User: The target is a heavy metal-binding domain-containing protein from an Alphaproteobacteria bacterium.

Target sequence: MGAELIVPEDADVAGAVGAAAGSIRQRSTITVTQPSDGIFRVHLLNGPIDFNSMDAALKHAEDTACDDAKAKAEAAGARGIVLSSMRDVNIVQLPGDKELFIEAAIHGMATGTLR

Starting minibinder: QISLRELFDEFKRRLKKLRKKYRRKGKNGSFFDFYLREFKAVVEAADEDNLEEAEKVMEKLLRNYVRDNEQ

The predicted pose of the binder on its target:
């Protein structure tokens, strides 16, 4: 019988789908690529969407990832959903203060309660 | 031990194979020149201490070439 130290803070932190302690956490990830100069491509389940700026593509990916995570949480019965996001942008630094965009993974997370 | 030159040659070989695959599917292998240019820039900026990181970038670019041609 361990100490009850498991209860305080780790049950909901794992980032996986969990029903422990009456909480639900859902995540969705959207990938952004750059297939050519001036084209940033957001890869969605129903097909890609192209943008002519990195910022527009990243914003759209972020909004979509959050909406997808929210929909999953709602389908699992969550109430009081709080959204958050994280951008994992892979950029290679080049000489002369130049940057090369490789890809981005945009994570949306929805956390709610079953009650 | 693979060198940066050998890594670039491997990237080019794999990218050419993918381009051929998509040409057979009628997709013309679009974006080939852009991806080759991108990885060339990565390799030119790298040194032998960055070989593992350059290899990770290679795998990402190859995966993304597939994504962009499958769409």

Advisor: Every structure and outcome here is a computer prediction, not a laboratory measurement.

User: The first step makes F34R and R67E in the binder. What happens?

Advisor: F34 lies against target Q34, P35, S36 and D37, and R67 against target T31 and H43. Predicted affinity is much lower, with no reliable bound arrangement. Losing the aromatic ring or reversing the charge at 67 could be responsible.

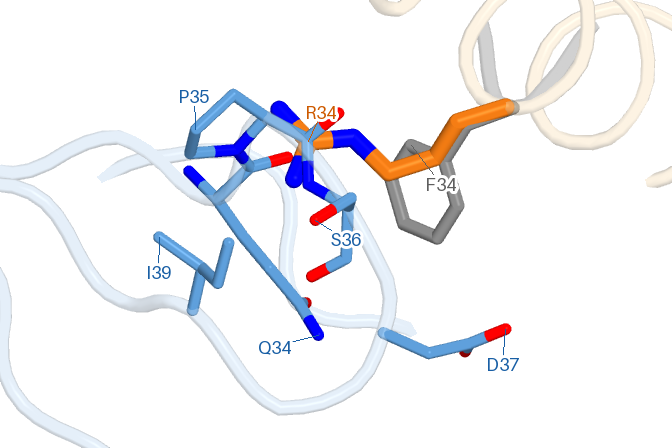
F34R overlaid on the earlier pose near target Q34 to D37, with the old side chain gray, the new orange and target residues blue. The close-ups each come from a single predicted structure, whose polar contacts are dashed; a bond that most other predictions lack is treated as absent in the text.

User: What about A45Y with R67G?

Advisor: A45 touches target P95, and R67 rests on target T31 and H43. The calculation strongly disfavors the pair and cannot place the binder confidently. Tyrosine may crowd the proline, while glycine removes a side chain and tends to loosen helices.

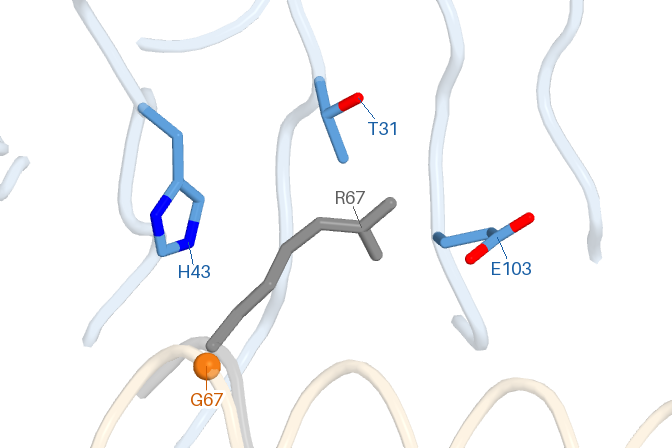
R67G overlaid on the earlier pose by target T31 and H43.

User: And L61E with Q71E?

Advisor: L61 contacts target I102, and the terminal Q71 meets target P48. These substitutions are predicted to weaken binding greatly, leaving the docking uncertain. A charge against hydrophobic I102 is a plausible cause, though Q71E may contribute.

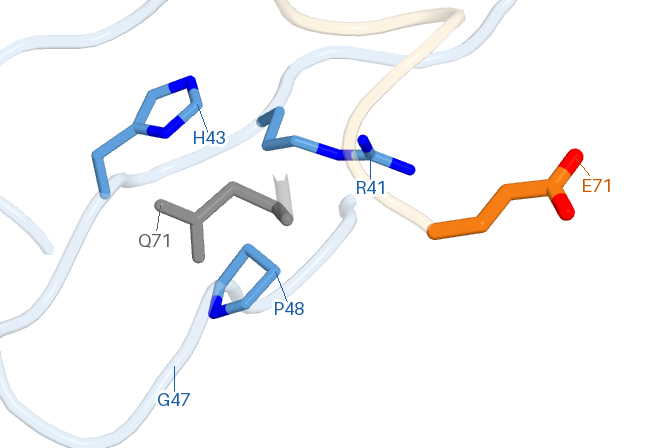
Q71E overlaid on the earlier pose near target H43 and P48.

User: How do F34M and D68S fare?

Advisor: F34 covers target Q34 to D37. D68 hydrogen-bonds to target T33 and H43, makes a backbone hydrogen bond with target R41 and touches target P35. Predicted affinity is far lower, and no dependable complex emerges. Serine may be too short for that network, and methionine lacks a flat ring.

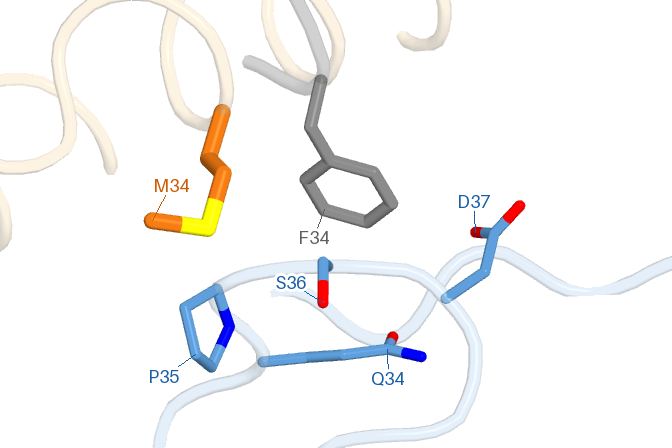
F34M beside target Q34, P35, S36 and D37.

User: Suppose we make V57E and Q71S.

Advisor: V57 leans on target I102, and Q71 on target P48. This variant is heavily disfavored by the calculation, with its position unresolved. Glutamate probably suits the isoleucine poorly, and serine may fall short of the proline.

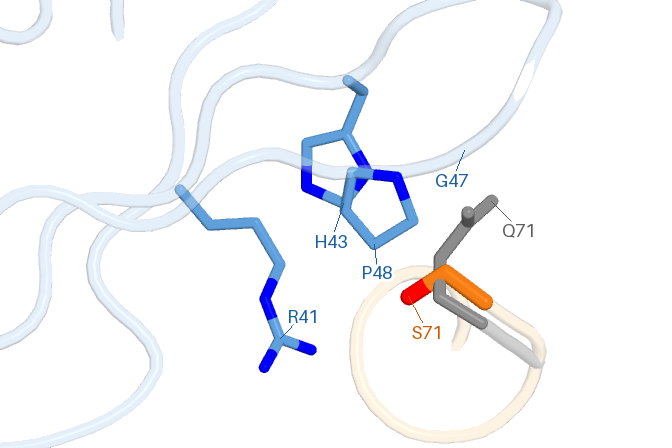
Q71S overlaid on the earlier pose near target H43 and P48.

User: What do R37Y and V57I do?

Advisor: Binder R37 forms a salt bridge with target D37, and V57 touches target I102. Together they are predicted to weaken binding sharply, and the pose becomes unreliable. Tyrosine cannot replace the charge pairing, although even the slightly larger isoleucine might fit badly.

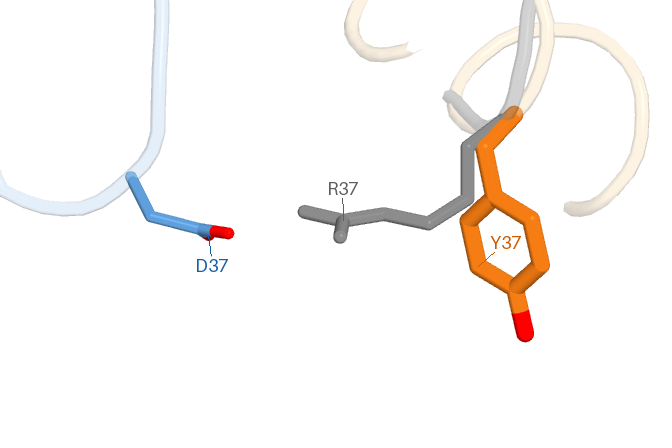
R37Y overlaid on the earlier pose opposite target D37.

User: And F34M paired with A45I?

Advisor: F34 spans target Q34 to D37, while A45 sits by target P95. Predicted affinity is again much lower, without a trustworthy placement. Every replacement of F34 or A45 has accompanied a large loss, suggesting that the ring and the small side chain matter, but neither is tested alone.

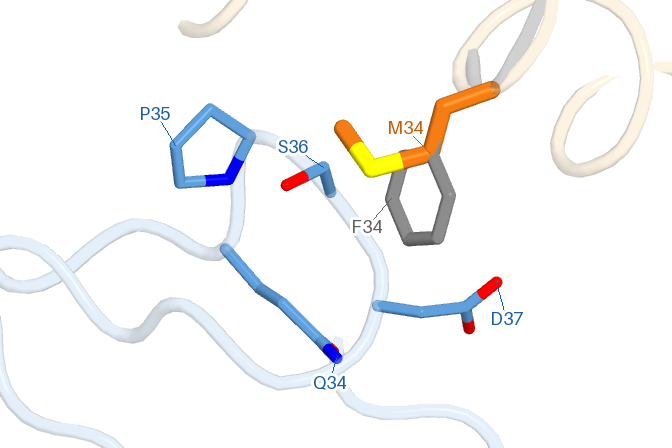
F34M overlaid on the earlier pose along target Q34 to D37.

User: What comes of K25L and K60I?

Advisor: K25, in the first helix, has no consistent target contact, while K60, in the third, lies on target I102 and E103. The calculation favors this pair, which becomes the baseline. I60 keeps the same neighbors, and L25 remains uninvolved. Isoleucine probably matches target I102 better than charged lysine does, though K25L could help through the fold.

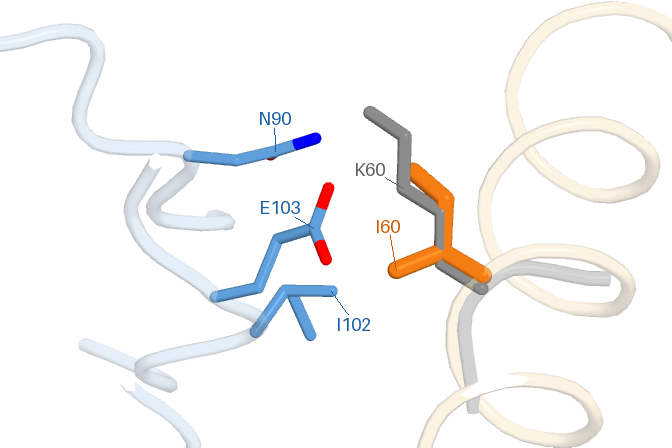
K60I beside target N90, I102 and E103.

User: How about F31S with D68E?

Advisor: F31, in a binder loop, rests on target P35 and S36. D68 has its network with target T33, P35, R41 and H43, now including a salt bridge to R41. Predicted affinity is lower than the baseline's. S31 trades packing for a hydrogen bond to the backbone of target P35. E68 retains target T33, P35 and the salt bridge, but loses the H43 and backbone hydrogen bonds. Either the missing ring or the longer acid could explain the decline.

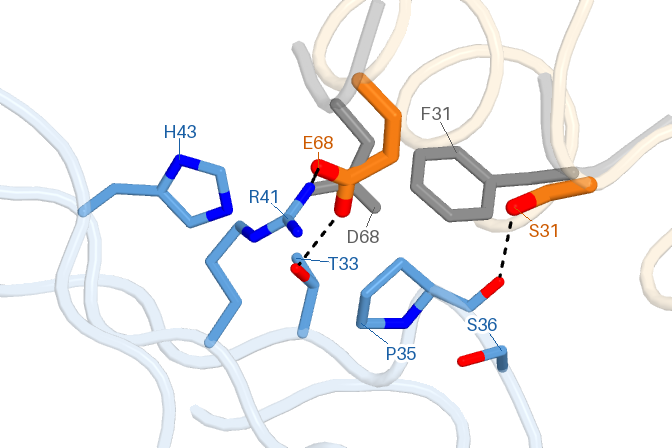
D68E and F31S among target T33, P35, S36, R41 and H43.

User: What if we try I60W and Q71Y?

Advisor: I60 contacts target I102 and E103. In this baseline, Q71 touches target P48 and hydrogen-bonds to target H43. The combination is disfavored by the calculation. W60 reaches further, to target V7 and N90, and hydrogen-bonds to target E103, but Y71 keeps only target P48. Binder V57 also loses target I102, and D68 its salt bridge. The bulky rings may disturb the surrounding fit despite the added contacts.

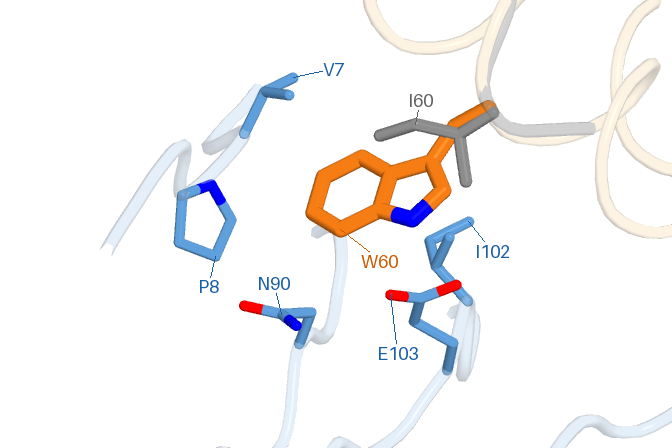
I60W near target V7, N90, I102 and E103, with the old binder overlaid.

User: And E38S with L51V?

Advisor: E38, in the second helix, lies against target L100, while L51 makes no lasting target contact. This step is predicted to strengthen binding, and both substitutions join the baseline. S38 still touches target L100, V51 gains no partner, and D68 loses its salt bridge, so the contacts offer little explanation. Removing a charge beside a leucine may help, but L51V could also matter.

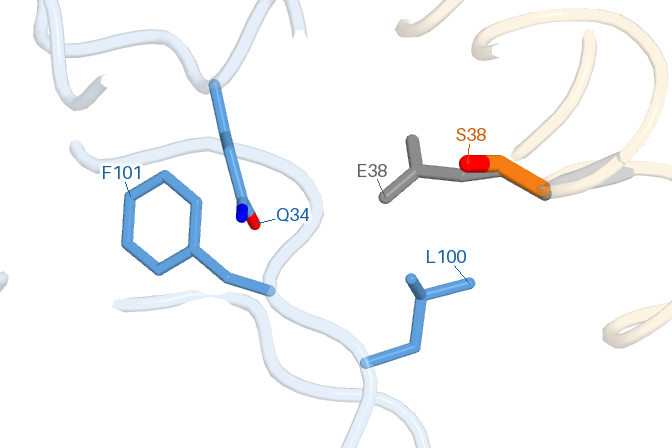
E38S near target Q34, L100 and F101.

User: What is the effect of F31H and N50Q?

Advisor: F31 sits on target P35 and S36, and the loop residue N50 has no regular partner on the target. Predicted affinity is lower. H31 touches target P35 and hydrogen-bonds to its backbone, but loses target S36, while Q50 stays uninvolved. A smaller, more polar ring may cover this patch less well.

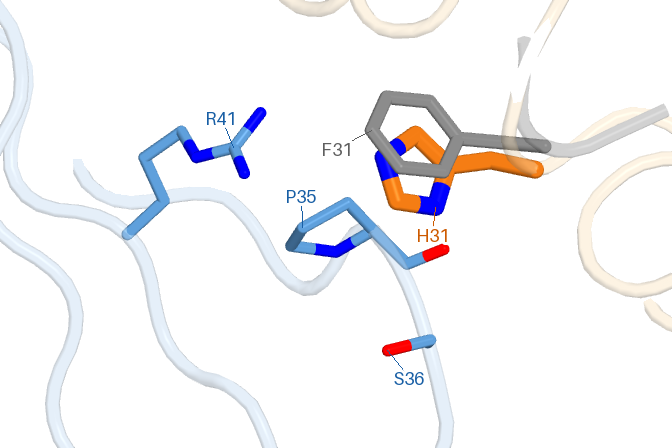
F31H beside target P35, S36 and R41.

User: And F31H with F39G?

Advisor: F31 covers target P35 and S36, whereas F39 has no steady contact across the interface. The calculation strongly disfavors this variant and finds no convincing pose. The loss exceeds the previous step's, which points toward F39G: glycine may destabilize the second helix or hollow out the binder's core.

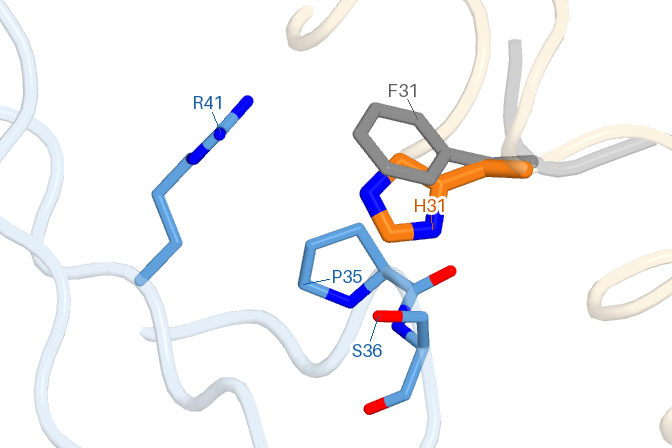
F31H overlaid on the earlier pose near target P35 and S36.

User: What about F31H with E55R?

Advisor: F31 has those same partners, and E55, in the third helix, has no persistent one. The pair is predicted to weaken binding. H31 again hydrogen-bonds to the backbone of target P35 and misses target S36, while R55 adds no contact. The shared histidine is the likelier cause.

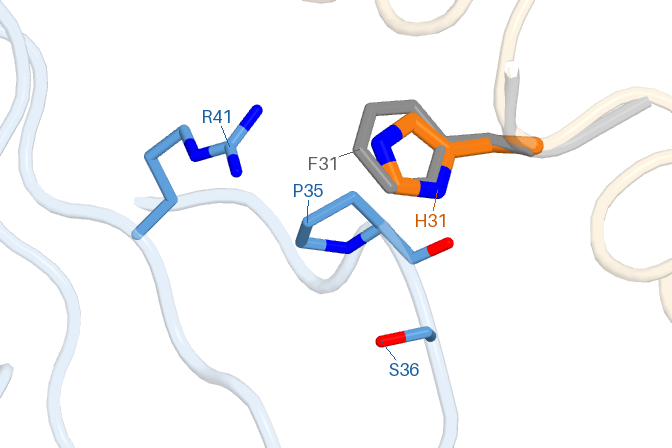
F31H next to target P35, S36 and R41.

User: Does F31H with D49S differ?

Advisor: F31 meets target P35 and S36, while the loop residue D49 does not regularly meet the target. Here too, predicted affinity is lower. H31 behaves as before, and S49 finds no partner. Declines with several different companions suggest that the hydrogen bond does not make up for phenylalanine's packing.

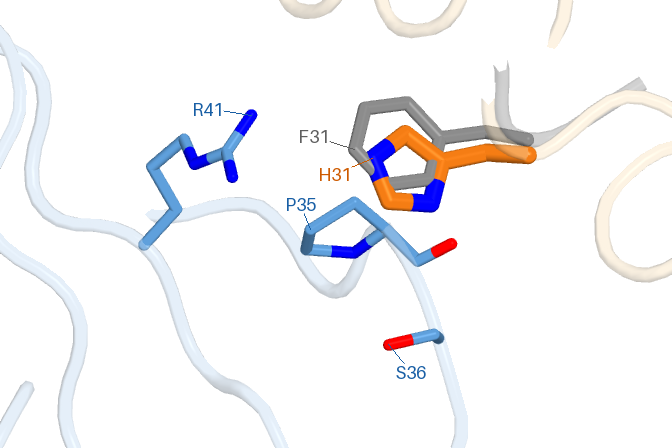
F31H shown with target P35, S36 and R41.

User: How do A41K and E70L compare?

Advisor: Binder A41 touches target L94, and E70 has no stable target contact. Predicted affinity is essentially unchanged, so the baseline stays. K41 still meets target L94, perhaps through its hydrocarbon stem, and L70 makes no new contact.

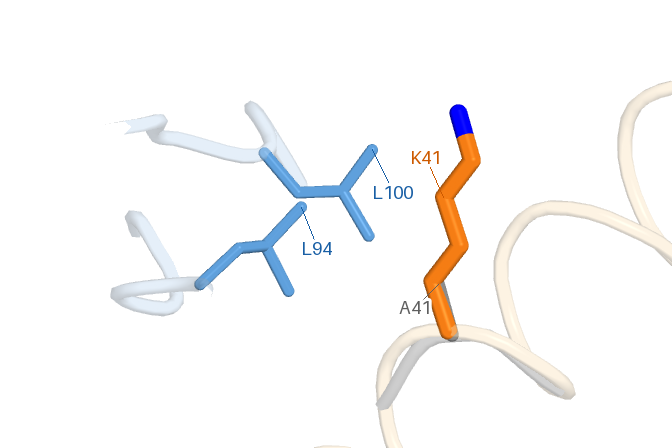
A41K beside target L94 and L100.

User: Which design is best overall, and what does this target want?

Advisor: The best carries K25L, E38S, L51V and K60I, and its predicted affinity is far higher than the starting design's.

Final sequence: QISLRELFDEFKRRLKKLRKKYRRLGKNGSFFDFYLRSFKAVVEAADEDNVEEAEKVMEILLRNYVRDNEQ

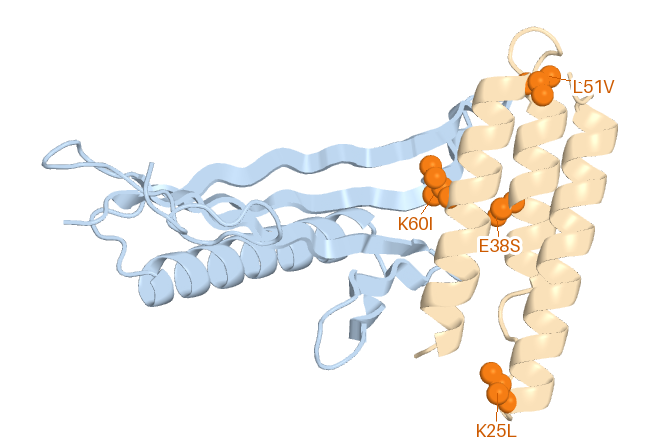
The final complex, with the target pale blue, the binder pale orange and the changed side chains as orange spheres.

The predictions favor phenylalanines at binder positions 31 and 34, which join Y35 around target P35 and its loop. They also favor moderately sized hydrophobic residues, V57, I60 and L61, around target I102. The second helix covers more nonpolar surface, with the small, uncharged S38 on target L100, A41 on target L94 and V42 on target V92. Position 41 appears to tolerate lysine.

Polar contacts complete the modelled interface. Binder D68 links target T33, H43 and R41, so aspartate seems the suitable length there. Binder R63 and N64 engage target E103, R67 lies on target T31 and H43, and Q71 reaches target P48.

The calculations argue against acids at 57 or 61, polar replacements for F31, bulk at 45 or 60, and replacing R37, R67 or F39. Because substitutions always come in pairs, each of these preferences remains an inference.